Side-chain swaps in a nanobody against a Simiduia lipoprotein-sorting protein

The chemical problem at this site was to fit one binding surface to two kinds of chemistry. The target, an outer membrane lipoprotein-sorting protein from Simiduia (possibly a single domain of it), presented a helix bearing several acidic side chains among small and nonpolar ones, next to strands and a loop rich in arginine and lysine. The binder was a 120-residue nanobody (VHH). All structures and effects described here were computed, and none was measured by experiment.

Target sequence: MATRMLFAALALVAAPTFASGLSQSEARALCDTQVSERQADQSDFKFRRNSMSDYRRGVYTFMYNYRAQSAGDTVSRKVKCVIEKDGGAIQTLEVEAGRWNF

Starting nanobody sequence: EVQLVESGGGLVQPGGSLRLSCTTSTSSLRIFAMGWYRQAPGKQRELVASIFSNGRTVYADSMKGRFTISRDNARNTVFLEMNNLTTEDTAVYYCNALLDDRDDEYSNYWGQGTQVTVSS

Computed backbone of the complex, before any changes:
């Protein structure tokens, strides 16, 4: 009896019905939006579509550039975003002056 | 030049429902993603739900089963149906859009926000 209930519980856990995780472009979009939220002193964000990306063990790593307005000036920034494929949790979001050169 | 206009906020009792709308001034062909975010007093703005151009949706864990995002492409409008509301859902709700521009860029736009207040 206990053995049957354990197998039934394992079967229920082993058969998830949820959709697959984020695609690369969807995960990248979540990174972009989070950048715009955290950089409250900036506006008019223009994110470069071209990026370096890597995917390992359920985690995307993106490196990309954007430009924006800050105090009436155009600024250039580089981003590193580490985001989970499942659920879209951002592990790392680094924004610095400058550009990545691809 | 792109405008996002939110509506549908207001005062509602716990257990109640609201439907938020966000209309864009741009063609749905430019829209890569639209979404709802919220900011409660003293907190950072957080994702509620996003919908992508291919129709896929993403929800924050705390919104699962209570909130539904949908889109009417003909009207360039995104909706958020909010059910079984609690006082913890009190926040300003912001619409966000990420547009796929031809110059190999994504452009990001925020609405001005709509207040949702859940109070008895």
């Amino acid at each position: 009896m206990a053995t049957r209930m354990l197998f039934a519980a394992l079967a229920l856990v082993a058969a998830p019905t949820f959709a697959s995780g984020l695609s690369q472009s969807e995960a990248r979009a979540l990174c972009d939006t989070q950048v715009s939220e955290r950089q409250a002193d900036q506006s008019d964000f223009k994110f470069r579509r071209n990026s370096m990306s890597d995917y390992r063990r359920g985690v995307y790593t993106f490196m990309y550039n954007y430009r924006a307005q800050s105090a009436g000036d155009t600024v250039s920034r580089k981003v590193k975003c580490v985001i989970e494929k499942d659920g879209g949790a951002i592990q790392t979001l680094e924004v610095e002056a400058g550009r990545w050169n691809f | 030049e792109v405008q996002l206009v939110e509506s549908g906020g207001g005062l509602v009792q716990p257990g109640g429902s609201l439907r938020l709308s966000c209309t864009t001034s741009t063609s749905s062909l430019r829209i890569f993603a639209m979404g709802w975010y919220r900011q409660a007093p003293g907190k950072q703005r957080e994702l509620v739900a996003s919908i992508f151009s291919n129709g896929r949706t993403v929800y924050a864990d705390s919104m699962k089963g209570r909130f539904t995002i949908s889109r009417d492409n003909a009207r360039n409008t995104v909706f958020l149906e909010m059910n079984n509301l609690t006082t913890e859902d009190t926040a300003v709700y912001y619409c966000n859009a990420l547009l796929d521009d031809r110059d190999d860029e994504y452009s990001n736009y925020w609405g001005q926000g709509t207040q949702v207040t859940v109070s008895s």

Residues were numbered sequentially along each chain, without an antibody numbering scheme. In the starting model, CDR1, CDR2 and several framework residues lay against the target helix, while CDR3 reached from the helix to the basic strand and loop around target K46 to R49. Each swap was made in the binder and compared with the parent, meaning the best design up to that trial.

Trial 1. The swap E105D shortened a CDR3 acid that lay against target K46, F47 and R48, formed salt bridges with R48 and R67, and hydrogen-bonded through its backbone to R49. The variant was scored as inconsequential for predicted binding, and the parent was kept. Aspartate reproduced all these contacts, suggesting that the target's arginines could reach a carboxylate on either length of side chain.

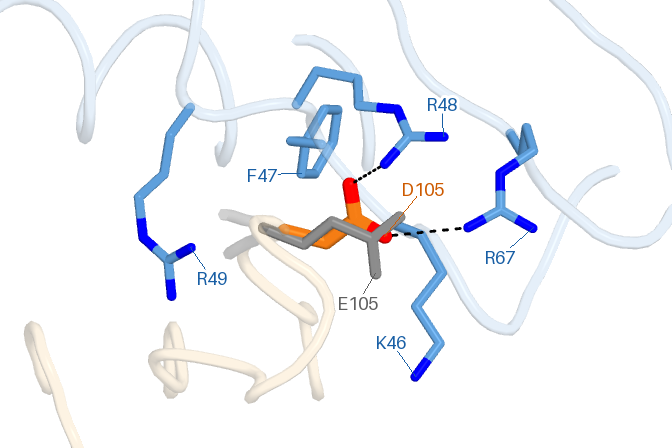
E105D beside target K46, F47, R48, R49 and R67, with the old side chain in gray, the new one in orange and target residues in blue. Each close-up shows one of several predicted models, with close polar atoms joined by dashes; the text follows the consensus of the predictions, so the two can differ.

Trial 2. F32D replaced a CDR1 ring that rested on S25 and A29 of the target helix. Recognition of the target was predicted to deteriorate, and the swap was dropped. The aspartate found no lasting contact and the pose shifted, costing interactions at binder R56, L98 and D101. These small helix residues probably suited a broad nonpolar cover better than a short, strongly hydrated acid.

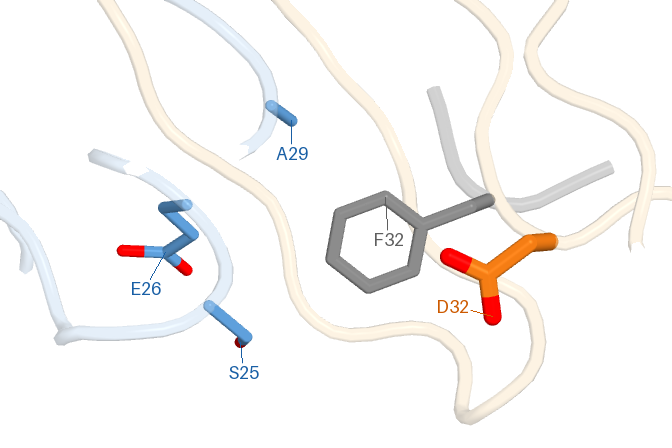
F32D with target S25, E26 and A29.

Trial 3. N96R altered the base of CDR3, where the asparagine sat against target T33 and hydrogen-bonded to it. Modeling suggested that the binder lost much of its affinity, so the parent stood. The variant could not be placed on the target with confidence. A long, charged side chain may not have fitted so close to the helix, although there was no reliable structure to confirm this.

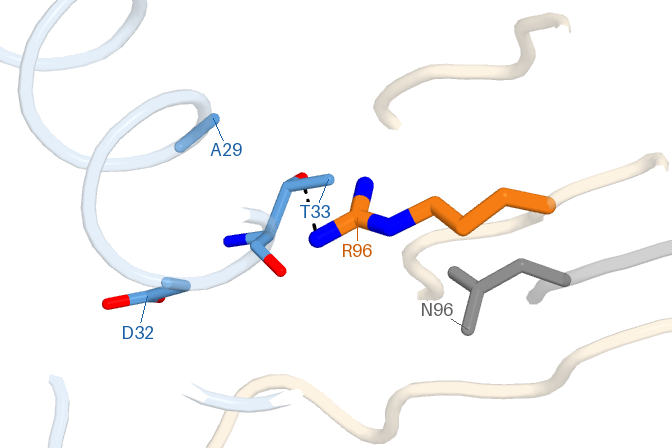
N96R with target A29, D32 and T33.

Trial 4. Y106E exchanged a CDR3 tyrosine that leaned on target R49 and shared a backbone hydrogen bond with target F47. The computed verdict was detrimental, and the swap was discarded. Glutamate kept both interactions but brought its negative charge close to target D32. Repulsion between these acids was the likely cost, despite the basic R49 alongside.

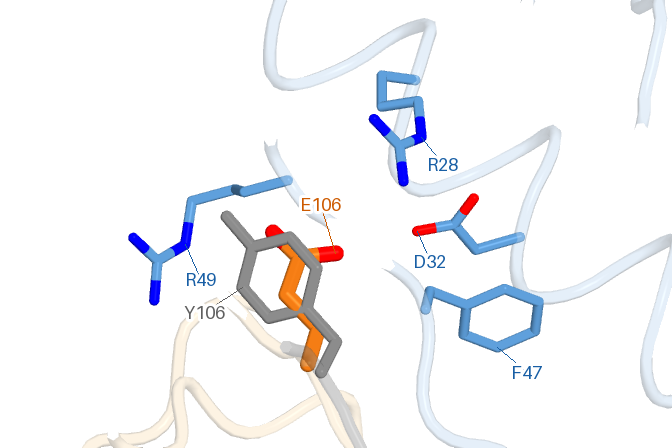
Y106E with target R28, D32, F47 and R49.

Trial 5. N108A trimmed a CDR3 asparagine that hydrogen-bonded to target S36 and pressed against S36 and F47. Recognition was predicted to improve, and the variant became the parent. Alanine only grazed target S36, F45 and F47, so added contact did not explain the gain. One possibility was that burying an amide beside the phenylalanines cost more in lost hydration or crowding than its hydrogen bond repaid.

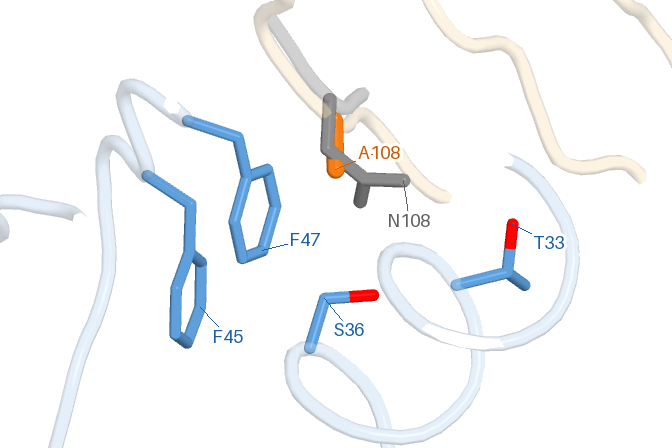
N108A with target T33, S36, F45 and F47.

Trial 6. S107A removed a CDR3 hydroxyl that hydrogen-bonded to target K46. In the model, the binder retained about the same affinity, and the parent kept its serine. Alanine made only glancing contact with target F45 and K46. The hydrogen bond appeared dispensable, as is common when the partner is a flexible lysine that water can solvate equally well.

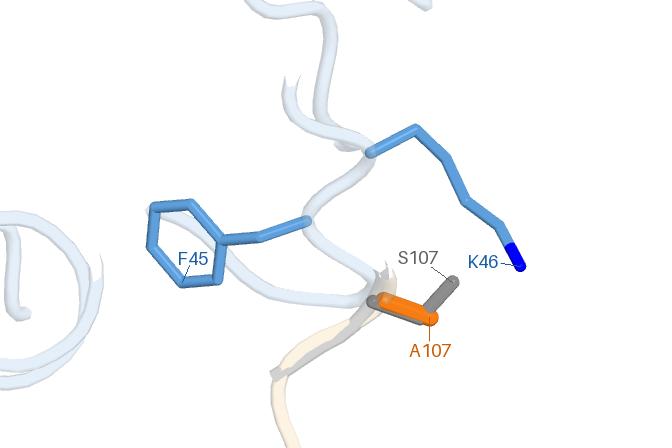
S107A with target F45 and K46.

Trial 7. D100E lengthened a CDR3 acid that formed a salt bridge with target R49. The swap was scored as inconsequential in the prediction and was not adopted. Glutamate hardly reached R49, and the loop traded partners: the salt bridge of binder D104 moved from target R49 to R48, while the backbone bond of binder D103 moved the opposite way. Binder R102 also approached the like-charged target R67. The acid-rich loop seemed able to engage these arginines in more than one arrangement.

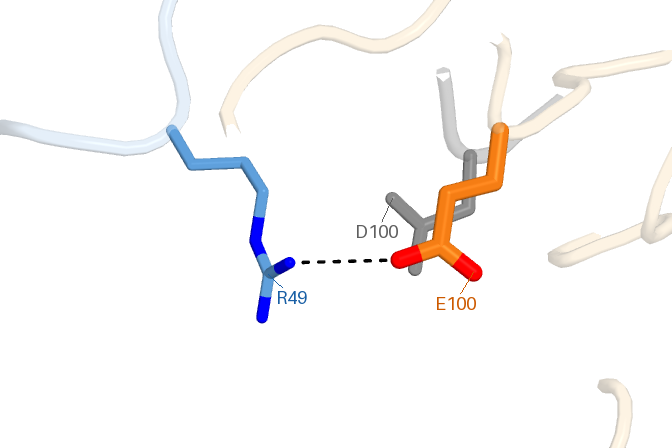
D100E with target R49.

Trial 8. S50F enlarged a CDR2 serine that scarcely touched target L30. Recognition was expected to continue essentially unaltered, so the parent remained. The ring settled on target L30 and T33, and binder Y37 and L98 gained contacts, including a hydrogen bond from Y37 to T33. However, binder N96 lost its hydrogen bond to T33 and binder W110 lost its packing there. The gains and losses plausibly cancelled.

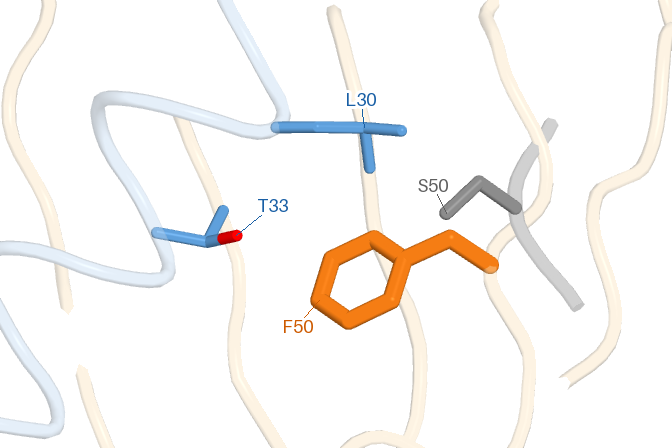
S50F with target L30 and T33.

Trial 9. Y109D replaced a tyrosine at the end of CDR3 that only brushed target K46. Modeling suggested that the binder lost affinity, and the swap was set aside. The aspartate did not pair with K46 or hold any other target contact, and the hydrogen bond from binder S107 to K46 disappeared. Since that bond had been dispensable in trial 6, the contacts explained little. The tyrosine may have helped support the shape of the loop.

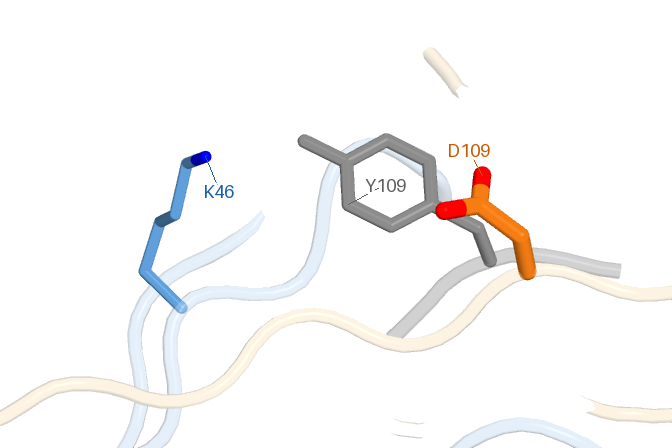
Y109D with target K46.

Trial 10. L98N put an amide in place of a CDR3 leucine that lay on target A29 and D32. The predicted effect was inconsequential, and leucine was retained. Asparagine hydrogen-bonded to target T33 and to the backbone of A29. Elsewhere, binder F32 gained contact with target E26, and binder S107 lost its bond to K46. Polar contacts apparently substituted for nonpolar packing here at no net gain.

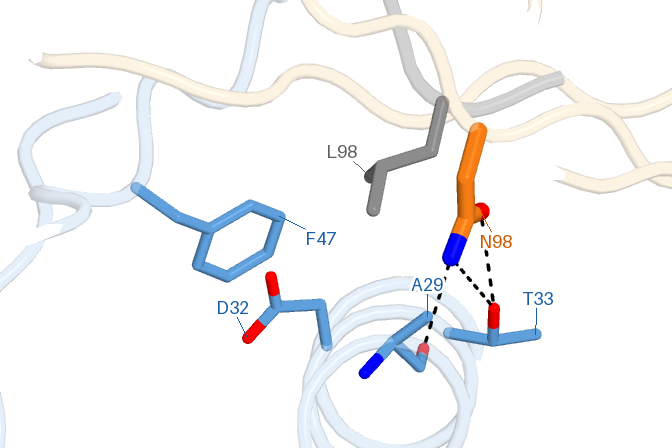
L98N with target A29, D32, T33 and F47.

Trial 11. F52W enlarged a CDR2 ring that rested against target E26. Recognition was predicted to deteriorate, and the parent was unchanged. Tryptophan spread over target S25, E26 and A29, so a wider footprint did not amount to a better fit. The indole may have sat awkwardly on a part of the helix that binder F32 already covered.

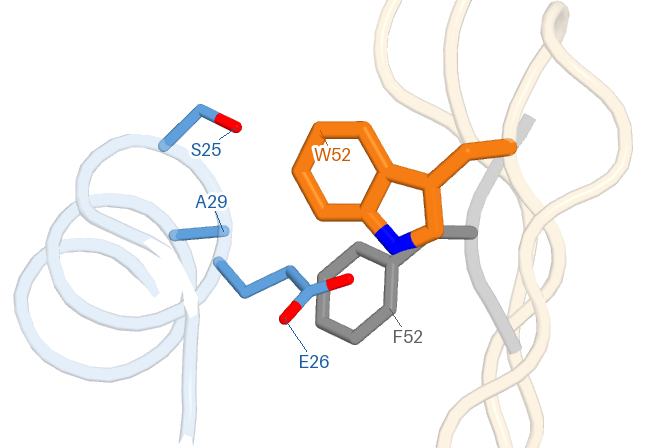
F52W with target S25, E26 and A29.

Trial 12. S107D placed an acid where the CDR3 serine had hydrogen-bonded to target K46. Upon this swap, the modeled binder lost a great deal of affinity, and the serine was kept. No trustworthy pose emerged, although a salt bridge to the lysine might have seemed plausible. Because alanine had been tolerated, the fault probably lay with the added carboxylate, which may have disturbed an already acidic loop.

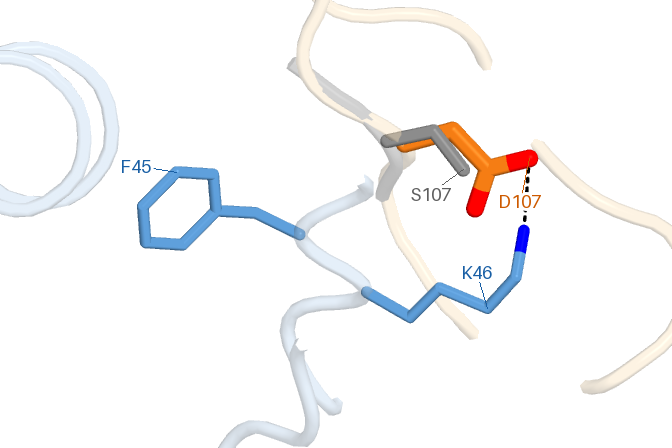
S107D with target F45 and K46.

Trial 13. R56D reversed the charge of a CDR2 arginine that lay against target E26, formed a salt bridge with it and hydrogen-bonded to the backbone of target G21. The computed verdict was strongly beneficial, and the variant, carrying R56D+N108A, became the parent. Aspartate still touched E26, now as a like charge, and binder D103 lost its backbone bond to target R48. These contacts did not account for the gain. Removing a bulky side chain may have let CDR2 seat better, but this remained conjecture.

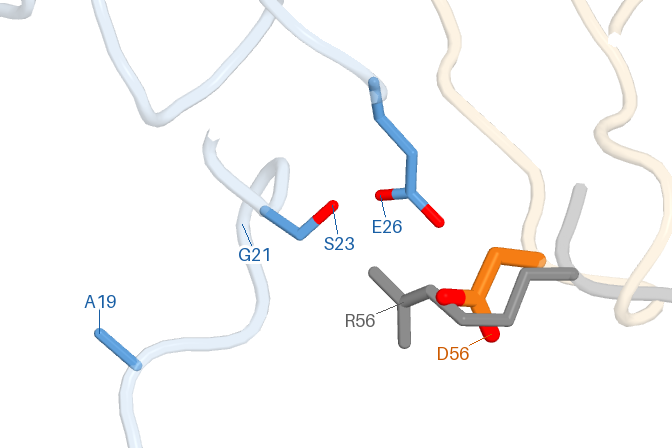
R56D with target A19, G21, S23 and E26.

Trial 14. A108N restored the original asparagine in the new parent, whose alanine lightly touched target S36, F45 and F47. Recognition was predicted to deteriorate sharply, so alanine stayed. Asparagine regained its hydrogen bond and packing with target S36, but binder R45 lost a salt bridge to target E37 and binder F52 lost contact with target L30. In agreement with trial 5, this suggested that the amide made its local bond at the expense of the wider fit along the helix.

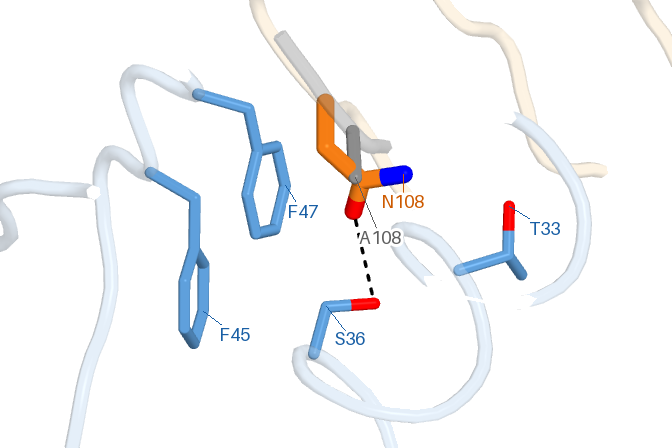
A108N with target T33, S36, F45 and F47.

Trial 15. Y106R replaced the CDR3 tyrosine, which in this parent both lay against and hydrogen-bonded to target R49 while keeping its backbone bond with F47. Modeling suggested that the binder gained affinity, and R56D+Y106R+N108A became the parent. Arginine preserved the backbone bond, ran along target D32, F47 and R49, and formed a salt bridge with D32. That pairing probably outweighed the nearby positive charge of target R28 and the contacts lost by binder L98, D101 and E105. Read with trial 4, the result implied that this position responded to the charge of D32.

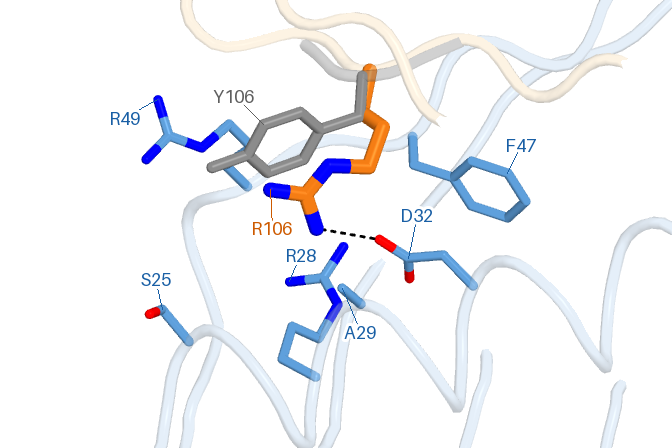
Y106R with target S25, R28, A29, D32, F47 and R49.

Trial 16. F52R substituted a basic side chain for the CDR2 ring, which now lay on target L22 and E26. The variant was scored as strongly detrimental to predicted binding and was discarded. Its position on the target was too uncertain for contacts to be assigned. Any attraction to E26 seemingly failed to make up for the loss of a compact nonpolar ring beside L22.

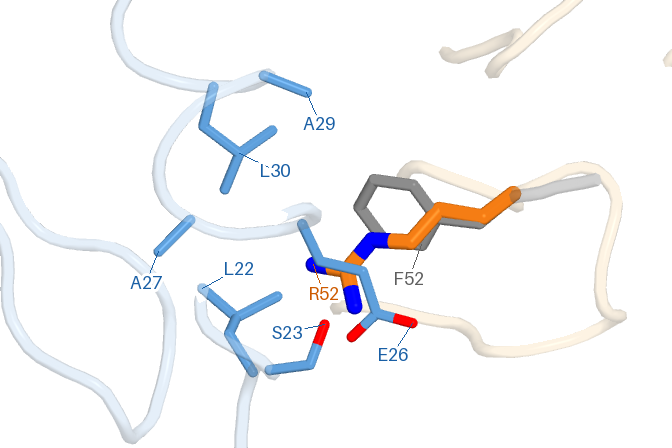
F52R, laid onto the parent's pose, with target L22, S23, E26, A27, A29 and L30.

Trial 17. L98Y introduced a phenol ring where the CDR3 leucine now touched only target A29. Recognition was expected to remain about the same, and the parent was kept. Tyrosine covered target A29 and D32 and hydrogen-bonded to D32, while binder D101 gained a salt bridge to target K46. In exchange, binder D100, D103 and D104 gave up contacts with target R48 and R49. As in trial 10, the position appeared to accept different chemistry without benefiting from it.

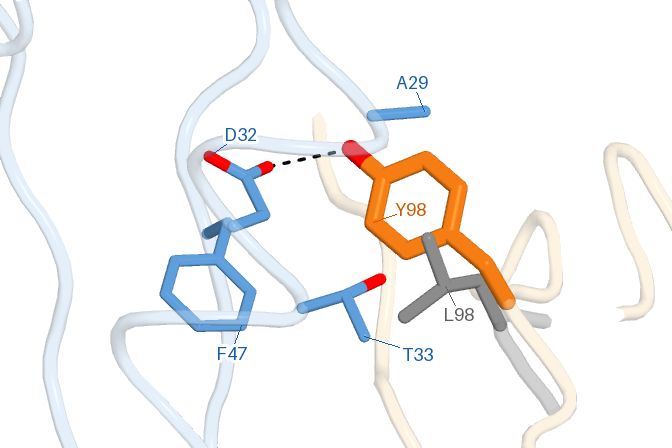
L98Y with target A29, D32, T33 and F47.

Trial 18. F52A cut the CDR2 ring that covered target L22 and E26 back to a methyl group. The model indicated a large loss of affinity, and phenylalanine was retained. Alanine held no lasting target contact. Binder V58 moved against target E26, but binder D56 lost its packing on E26 and binder R106 its packing on D32. With tryptophan and arginine also disfavored, the position appeared to need both the size and the nonpolar character of phenylalanine.

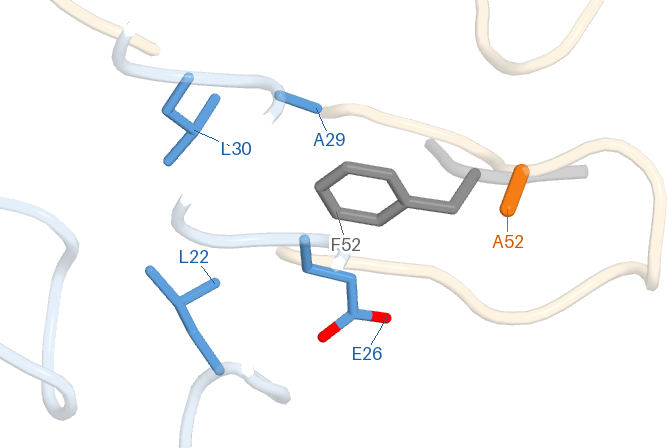
F52A with target L22, E26, A29 and L30.

Trial 19. R106Q neutralized the CDR3 arginine that lay along target D32, F47 and R49, paired with D32 and sat near R28. The predicted verdict was strongly detrimental, and the parent stood. Glutamine kept only the backbone bond with F47, and binder D100 lost its packing on target R49. Renewed contacts from binder L98 to target D32 and from binder D101 to target K46 did not compensate. Every residue tried here had kept the backbone bond, so the advantage of arginine probably came from its charge and side-chain packing.

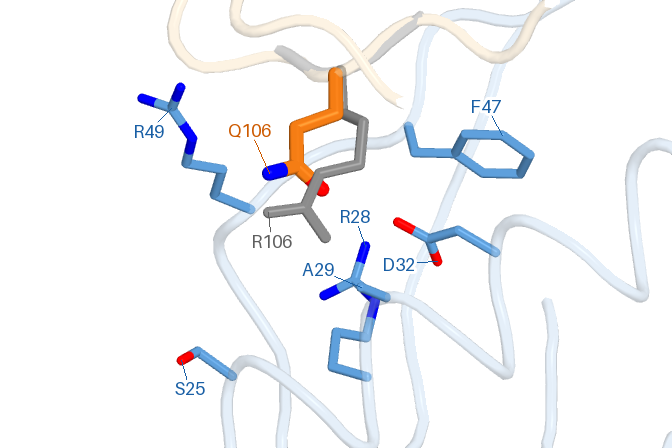
R106Q with target S25, R28, A29, D32, F47 and R49.

The best design overall was R56D+Y106R+N108A. Its predicted binding was far better than that of the starting nanobody, and its interface was modeled with confidence.

Final nanobody sequence: EVQLVESGGGLVQPGGSLRLSCTTSTSSLRIFAMGWYRQAPGKQRELVASIFSNGDTVYADSMKGRFTISRDNARNTVFLEMNNLTTEDTAVYYCNALLDDRDDERSAYWGQGTQVTVSS

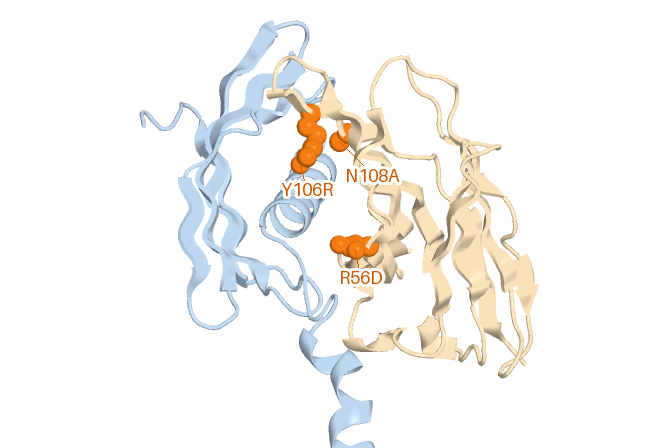
The final complex, with the target in pale blue, the binder in pale orange and the side chains that differ from the start as orange spheres.

Along the target helix, the predictions favored phenylalanine at binder 32, over target S25 and A29, and at binder 52, over target L22 and E26. They preferred asparagine to arginine at binder 96, beside target T33, and alanine to asparagine at binder 108, near target S36 and F47. Binder 56 did much better as aspartate than as arginine, for reasons the contacts left open. Framework Y37, R45, L47 and W110 completed the modeled cover of the helix but were not varied.

Toward the strand, the predictions favored arginine at binder 106, paired with target D32 and bonded through its backbone to target F47. Acids at binder 100, 104 and 105 met target R48, R49 and R67, and either acid served at 100 and 105. The swaps tried at binder 50 and 98, like alanine at 107, made little difference. The changes to avoid, according to the models, were acids at binder 32, 106, 107 and 109, glutamine at 106, and a larger, smaller or basic side chain at 52. A hydrogen bond, a salt bridge or a larger footprint was not in itself enough to improve predicted binding to this target.